The chemical problem at this site was how to cover nonpolar side chains while accommodating the charged ones among them. The target, 7,8-dihydroneopterin aldolase from Betaproteobacteria, presented isoleucine, leucine and phenylalanine close to arginine and glutamate. Every structure and binding outcome here was computed, and none was measured.

The target sequence: MRTAVRLKGLQLYAYHGLIAEERSLGQRFIFDVSCQLSEVCSHDDDQLQHSVGYDTLAEGISNISASEKFNTLEALAEAIARLLLFRHAAIESIDVSVTKHSPPMPFISEAASVEVSLGRAEMSRAS

The starting binder, a 93-residue minibinder: GDYEERREQFEERYSEIAEELEEAVEEAEEMGKEELIEIATKLYLQLLILQNRVKRFVRELKGKGVDEEKANELLEKIKELMERAEELEEKAQ

The predicted pose of the binder on its target:
Amino acid sequence: MRTAVRLKGLQLYAYHGLIAEERSLGQRFIFDVSCQLSEVCSHDDDQLQHSVGYDTLAEGISNISASEKFNTLEALAEAIARLLLFRHAAIESIDVSVTKHSPPMPFISEAASVEVSLGRAEMSRAS
Amino acid sequence: GDYEERREQFEERYSEIAEELEEAVEEAEEMGKEELIEIATKLYLQLLILQNRVKRFVRELKGKGVDEEKANELLEKIKELMERAEELEEKAQ
Repeated sequence: MRTAVRLKGLQLYAYHGLIAEERSLGQRFIFDVSCQLSEVCSHDDDQLQHSVGYDTLAEGISNISASEKFNTLEALAEAIARLLLFRHAAIESIDVSVTKHSPPMPFISEAASVEVSLGRAEMSRAS
Repeated sequence: GDYEERREQFEERYSEIAEELEEAVEEAEEMGKEELIEIATKLYLQLLILQNRVKRFVRELKGKGVDEEKANELLEKIKELMERAEELEEKAQ
């Protein structure tokens, strides 16, 4: 049995970006996370021990986002993926999406987004 | 800025994290599993941030044509310390 745990639409105010106004004034970012868990035969023990709590995912994202002003969403998403894989042994692989609404560019779009996918095996080969 | 001074500040931060990790390793058998996981996660977060800052610093040195050898050596030390933090977290599982 394959199980996925998802946190969708976590909104945080933060200061990531390359542009001075982004880093000084900040903006709202939206985080989406999808965790593929290690395979289990059943969930009939009705326990969280083989899964991941949604609040711990949100806490990890919040801690990274508050601790640094990343220049790129790619670096931010990668850092989130690595931290959550590190923290939660039950996660076999993770997808992290970071979205900024109204990106500061001379075009009209709803949002700009980056997605990073990382597996546990790939984590030990980080450069 | 003074590139040597900035590099030395990163090295000092590395040493602070490394010392705290060594203390956690020495005390690991006396800690509960959840306490170990929390400490290892905190240290890993600090290393991810330091790694990001040093990677940006290395790119700045390359762009200015300044010697980056010592900064690259620091990146390798950070990777090694991250692996040690992973080992500590695995023992807590």

The binder laid its second helix across the target's Ile64, Phe70, Leu83 and Phe86, with Glu68 and Arg87 on the flanks, and its third helix also met Phe86. Each step changed the working design, meaning the best binder up to that point, and was compared with it. Substituted residues are always the binder's, and their contact partners are the target's.

Step 1 combined Thr41 to Ile, Leu45 to Trp and Glu86 to Arg. Thr41 had rested against the target's Arg87, Leu45 against Asn63, Ile64 and Leu83, and Glu86 against Phe86. Think of this set as a large downgrade to predicted binding. The variant had no reliable placement on the target, and it was dropped. Tryptophan may have been too bulky for the leucine's space, but none of the substitutions was tested alone.

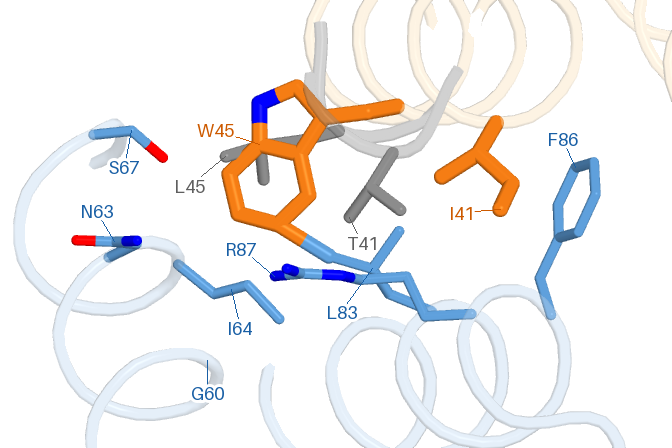
Leu45 to Trp and Thr41 to Ile near the target's Ile64, Leu83 and Arg87, with old side chains gray, new ones orange and target residues blue. In every panel, a dashed line is a polar contact in that particular model; only those that persist from model to model count as bonds in the text.

Step 2 changed Glu76 to Gln, at a third-helix position with no lasting target contact. The likely effect was that binding got neither stronger nor weaker. Glutamine also stayed clear of the target, so the charge here seemed to matter little. Glu76 was retained.

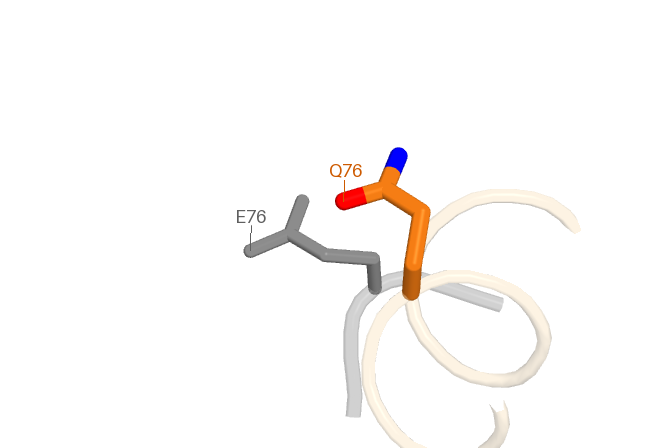
Glu76 to Gln, with no target residue near enough to draw.

Step 3 made Glu34 to Tyr, Arg53 to Leu and Gln93 to Gly. Glu34 had grazed the target's Arg87, Arg53 had formed a salt bridge with Glu68, and Gln93 had leaned on Ala89. So, this variant versus the working design: the variant was predicted to bind more weakly, and was set aside. Leu53 still touched Glu68 but could not pair with its charge, while Tyr34 and Gly93 held no steady contact. The lost salt bridge was a plausible cause, though not an isolated one.

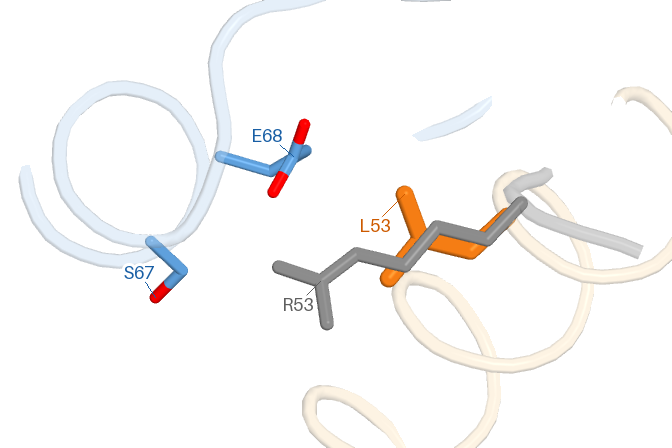
Arg53 to Leu beside the target's Ser67 and Glu68.

Step 4 changed Ile37, which lay against the target's Arg87, to Asp. Predicted binding verdict: worsened, so isoleucine stayed. Asp37 did form a salt bridge with Arg87, while the binder's Gln93 lost touch with Ala89. An exposed ion pair competes with water, and this one probably did not repay the loss of nonpolar contact with the arginine. Aspartate is also a poor helix former.

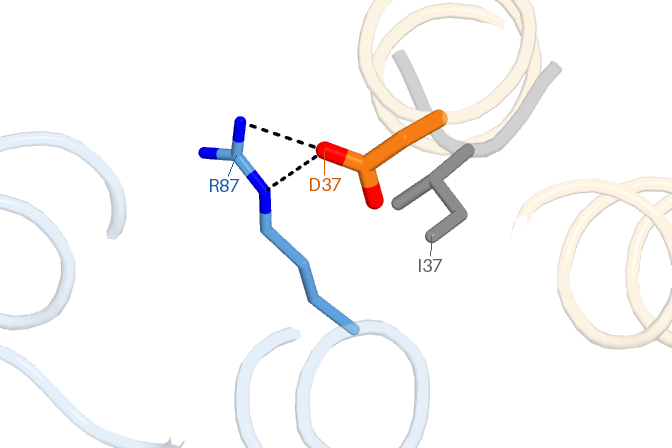
Ile37 to Asp next to the target's Arg87.

Step 5 brought Leu45 to Arg, Leu48 to Ile and Arg56 to Ile. Leu45 had touched the target's Asn63, Ile64 and Leu83, and Leu48 had touched Arg82 and Leu83. Arg56 had paired with Glu68 and hydrogen-bonded to Asn71 and the Lys69 backbone, close to the like charge of Arg23. Think of the trio as neutral for predicted binding; it was not adopted. Arg45 kept the leucine's partners, presumably through its flexible carbon chain, and added a hydrogen bond to Ser67. Ile48 also reached Ala79, but Ile56 only brushed Asn71, and the binder's Tyr44 lost Arg82 and Leu83. Gains and losses may have cancelled.

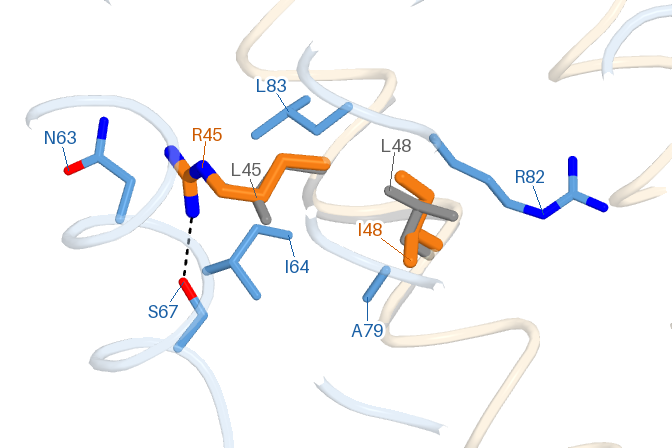
Leu45 to Arg and Leu48 to Ile among the target's Ile64, Ser67, Ala79, Arg82 and Leu83.

Step 6 changed Ala40, which sat against the target's Phe86, to Ile. The likely effect was that binding stayed about the same, and alanine remained. Ile40 met the same ring, but the binder's Tyr44 slipped off Arg82 and Leu83, and its Gln93 traded Ala89 for a hydrogen bond to the Arg87 backbone. The extra bulk apparently just redistributed contacts.

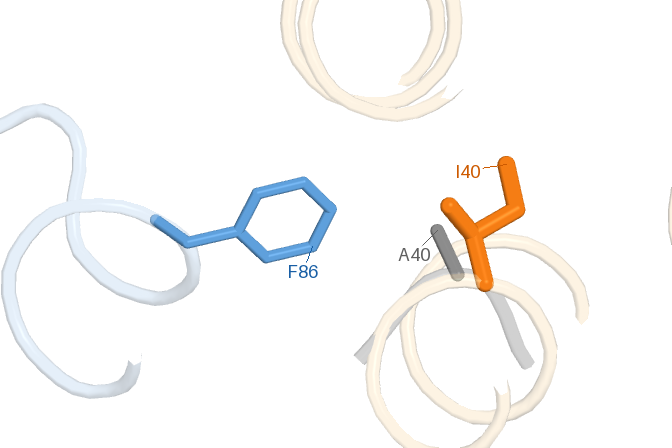
Ala40 to Ile against the target's Phe86.

Step 7 changed Asn52, which touched the target's Phe70, to Val. So, the Val52 variant versus the working design: the variant was predicted to bind tighter, and took its place. Valine kept the Phe70 contact, the binder's Ile49 now reached that ring too, and its Arg53 gained a hydrogen bond to the Ser67 backbone. A compact hydrocarbon probably suited the ring better than an amide, which gives up water when buried.

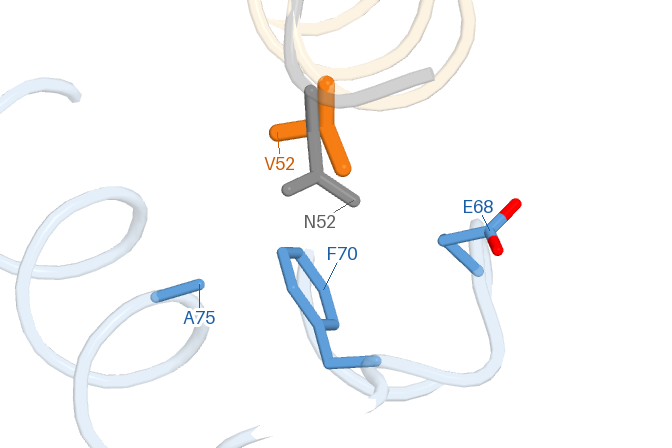
Asn52 to Val near the target's Glu68, Phe70 and Ala75.

Step 8 combined Leu45 to Tyr, Ile49 to Glu and Glu86 to Leu. Leu45 had covered the target's Asn63, Ile64 and Leu83, Ile49 had covered Ser67, Glu68 and Phe70, and Glu86 had met Phe86. Predicted binding verdict: greatly worsened, and the set was discarded. The binder docked differently, with Tyr45 at Arg82, Phe86 and Met123, Glu49 paired with Arg87, and Leu86 against Arg125. In the original arrangement, Glu49 would have faced both a nonpolar ring and the like charge of Glu68, which may have encouraged the move.

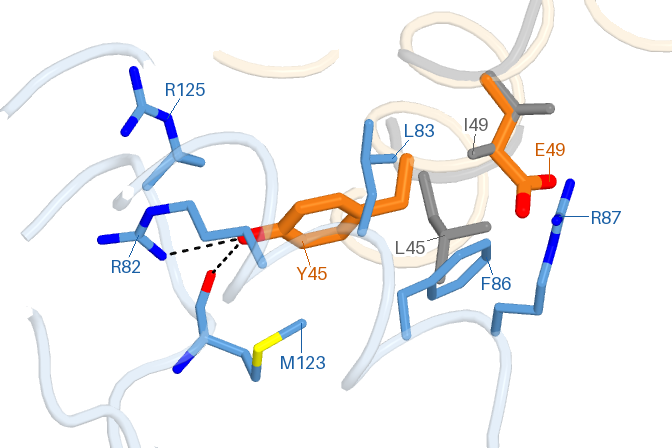
Leu45 to Tyr and Ile49 to Glu near the target's Arg82, Phe86 and Arg87, with the old binder laid onto the new pose.

Step 9 made Ile37 to Asp, Glu38 to Asp and Leu48 to Phe. Ile37 had lain along the target's Arg87, Glu38 had formed a salt bridge with it, and Leu48 had touched Arg82 and Leu83. Think of these as a large downgrade to expected binding. No dependable complex emerged, and nothing was kept. Asp37 had already been unfavorable alone, and a shorter acid at 38 and a ring at 48 may have added to the damage.

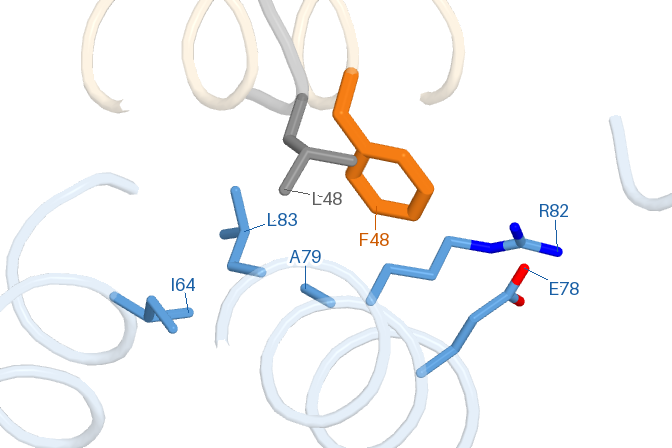
Leu48 to Phe near the target's Ala79, Arg82 and Leu83.

Step 10 brought Val58 to Ile, Glu86 to Met and Glu89 to Arg. Val58 had no regular target partner, while both glutamates had rested on the target's Phe86. The likely effect was that binding got stronger, and all three entered the working design. Met86 and Arg89 stayed against the ring, and Arg89 added hydrogen bonds to the backbone of Phe86 and Arg87. Ile58 remained out of contact, and the binder's Tyr44 picked up Met123. Replacing acids around a nonpolar ring and supplying a donor for backbone carbonyls could both have helped, but the credit could not be divided.

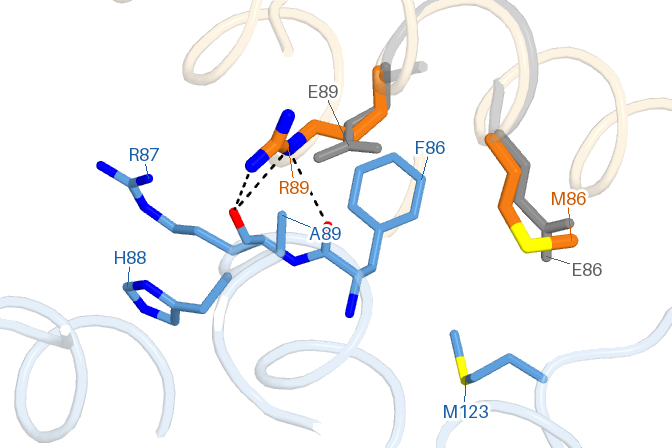
Glu89 to Arg and Glu86 to Met around the target's Phe86, Arg87 and His88.

Step 11 combined Tyr44 to Pro, Ile49 to Phe and Arg56 to Ile. Tyr44 had spanned the target's Arg82, Leu83, Phe86 and Met123, Ile49 had met Ser67, Glu68 and Phe70, and Arg56 had paired with Glu68. So, this variant versus the working design: the variant was predicted to bind far more weakly, and was dropped. Its position on the target was uncertain. Proline was the natural suspect, since it removed a broad contact and tends to break helices, whereas Ile56 had been tolerated in step 5.

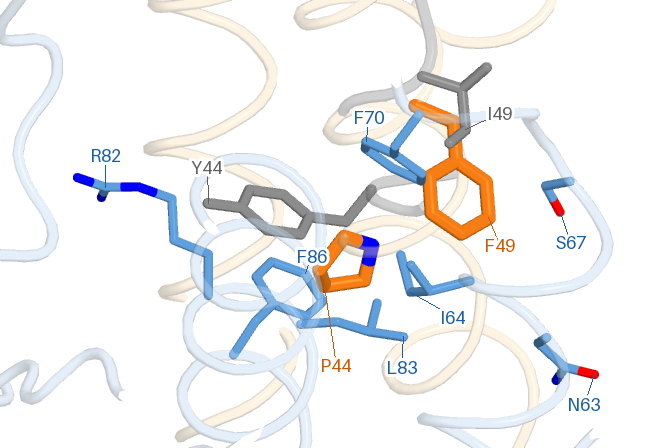
Ile49 to Phe and Tyr44 to Pro near the target's Phe70, Leu83 and Phe86, with the variant laid onto the earlier design's pose.

Step 12 changed Glu76, still without a steady target partner, to Tyr. Predicted binding verdict: greatly worsened, so glutamate stayed. Tyr76 found no partner either, while the binder's Thr41 lost Leu83 and its Tyr44 lost Met123. Those small shifts did not explain so large a drop, especially as glutamine had been harmless here.

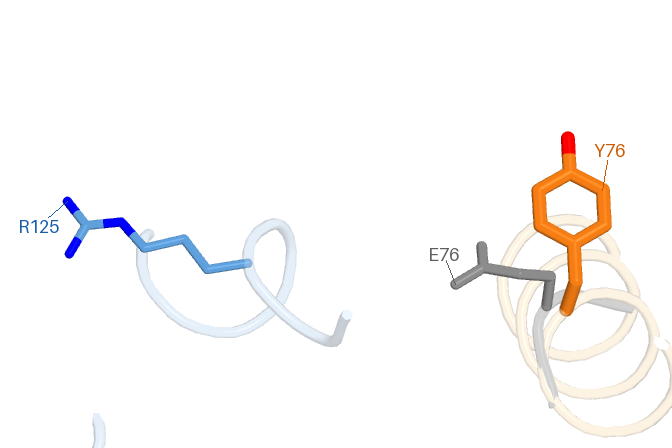
Glu76 to Tyr, with the target's Arg125 nearby.

Step 13 made Leu48 to Phe, Val52 to Ile and Glu80 to Gln. Leu48 had touched the target's Arg82 and Leu83, Val52 had touched Phe70, and Glu80 had no stable contact. Think of the combination as a downgrade to predicted binding; it was not retained. Phe48 added Ala79, Ile52 stayed on Phe70 and Gln80 remained free, but the binder's Tyr44 lost Arg82 and Met123. The larger side chains may have nudged the helix out of its best fit.

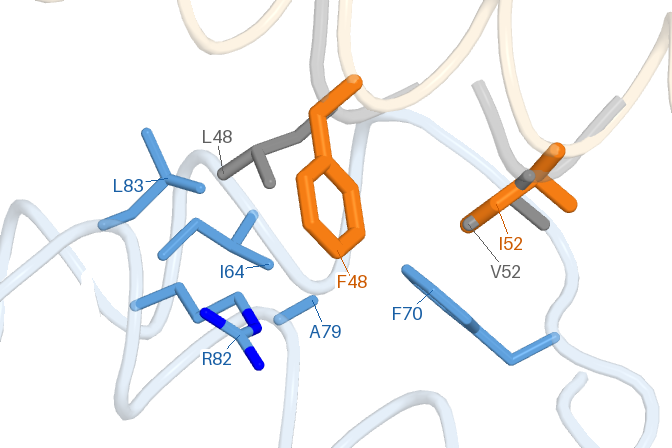
Leu48 to Phe and Val52 to Ile near the target's Phe70, Ala79, Arg82 and Leu83.

Step 14 brought Leu48 to Phe, Arg56 to Leu and Lys79 to Arg. Leu48 had lain against the target's Arg82 and Leu83, Arg56 had paired with Glu68, and Lys79 had skimmed Ala126 and Ser127. The likely effect was that binding got much weaker, so the working design stood. Phe48 met Glu78, Ala79 and Arg82 but left Leu83, Leu56 gave up the salt bridge, and Arg79 stayed marginal. The binder's Ile49 also lost Phe70. Poor seating of the ring at 48 would fit all the variants that carried it, though it was never tried alone.

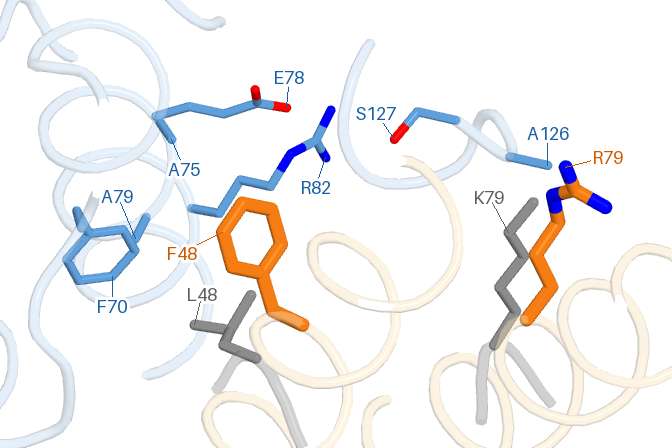
Leu48 to Phe and Lys79 to Arg near the target's Glu78, Ala79, Arg82 and Ser127.

Step 15 changed Glu34, by then without a consistent target contact, to Ser. So, the Ser34 variant versus the working design: they were predicted to bind about the same, and Glu34 was kept. Serine made no steady contact either, suggesting that this position lay outside the useful interface.

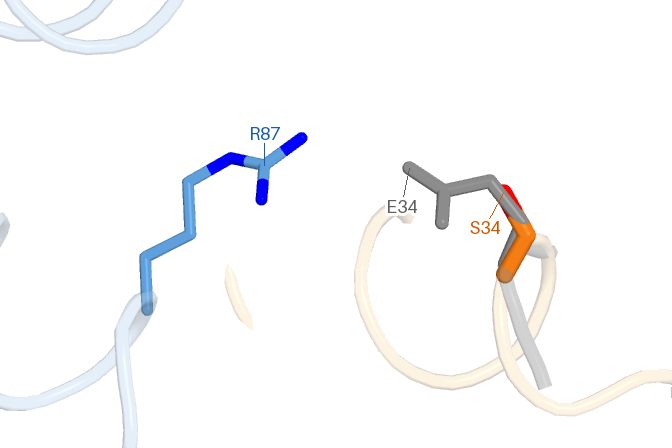
Glu34 to Ser near the target's Arg87.

Step 16 combined Ile37 to Val, Ala40 to Val and Gln93 to Met. The old residues had touched the target's Arg87, Phe86 and Ala89, respectively. Predicted binding verdict: steady, and the set was not carried forward. Each replacement kept its partner. Unlike aspartate, valine preserved the nonpolar character of position 37, which may be why it was tolerated.

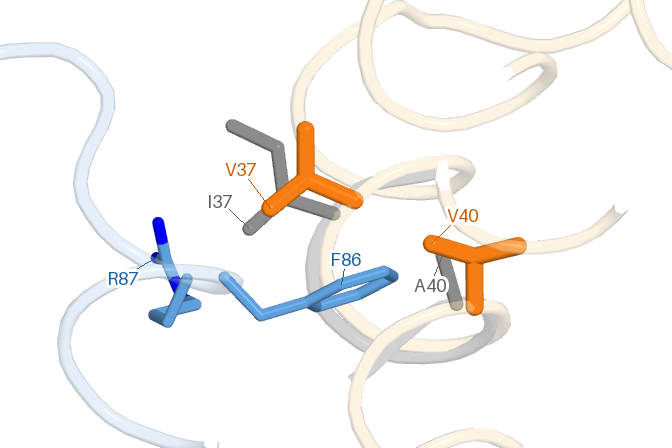
Ile37 to Val and Ala40 to Val beside the target's Phe86 and Arg87.

Step 17 made Leu45 to Tyr, Lys55 to Met and Lys79 to Tyr. Leu45 had covered the target's Asn63, Ile64 and Leu83, while Lys55 had brushed Ser127 and Lys79 had brushed Ala126 and Ser127. Think of these as a large downgrade to predicted binding; they were discarded. Tyr45 kept the leucine's partners and hydrogen-bonded to Ser67 and the Asn63 backbone, while Met55 and Tyr79 made little or no contact. However, the binder's Ile37 lost Arg87, Thr41 lost Leu83 and Tyr44 lost Met123. A rigid ring at 45 may have disturbed the helix where flexible arginine could adapt, although the other substitutions could have contributed.

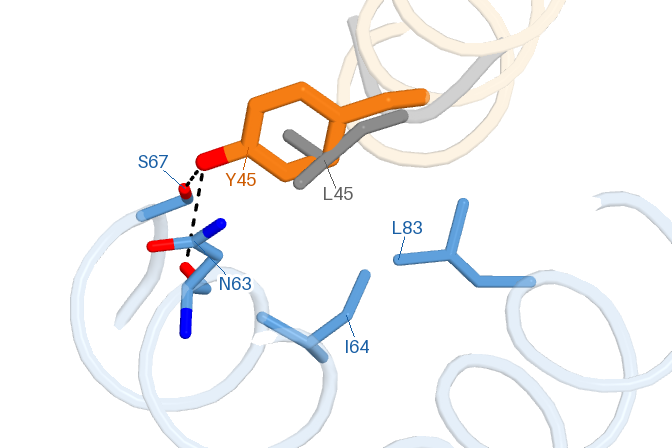
Leu45 to Tyr among the target's Asn63, Ile64, Ser67 and Leu83.

The best design overall came from step 10 and carried Asn52 to Val, Val58 to Ile, Glu86 to Met and Glu89 to Arg. It was predicted to bind far better than the start, with a confidently modelled interface.

Its sequence: GDYEERREQFEERYSEIAEELEEAVEEAEEMGKEELIEIATKLYLQLLILQVRVKRFIRELKGKGVDEEKANELLEKIKELMERAMELREKAQ

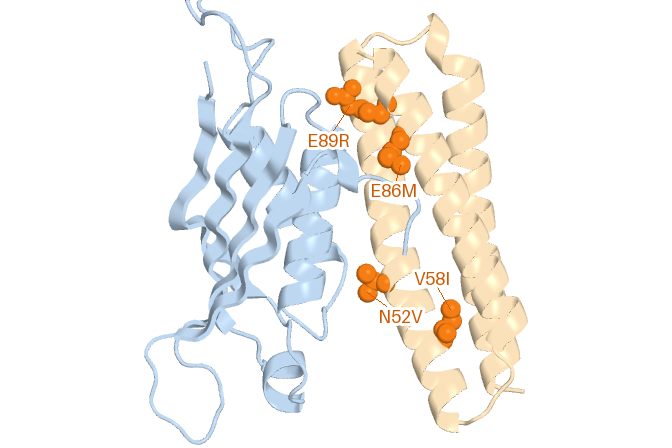
The whole final complex, with the target pale blue, the binder pale orange and side chains that differ from the start as orange spheres.

For this target, the predictions favored a continuous, mostly nonpolar helix face. The binder's Tyr44 spanned the target's Arg82, Leu83, Phe86 and Met123, its Leu45 and Leu48 flanked Leu83, and its Ile49 and Val52 covered Phe70. The compact nonpolar residue at 52 was the only gain traced to a single substitution. On the third helix, the predictions favored Met86 and Arg89 around the target's Phe86, as part of a set with Ile58.

At the edges, the favored design kept the binder's Arg53 and Arg56 paired with the target's Glu68, and met the target's Arg87 with Glu38 for charge and a branched nonpolar residue at 37. Positions 34 and 40 tolerated modest changes without benefit. The predictions argued against Asp37 and Tyr76 individually and, on evidence from combined substitutions only, against aromatic rings at 45 and 48, an acid or ring at 49, proline at 44 and leucine at 53.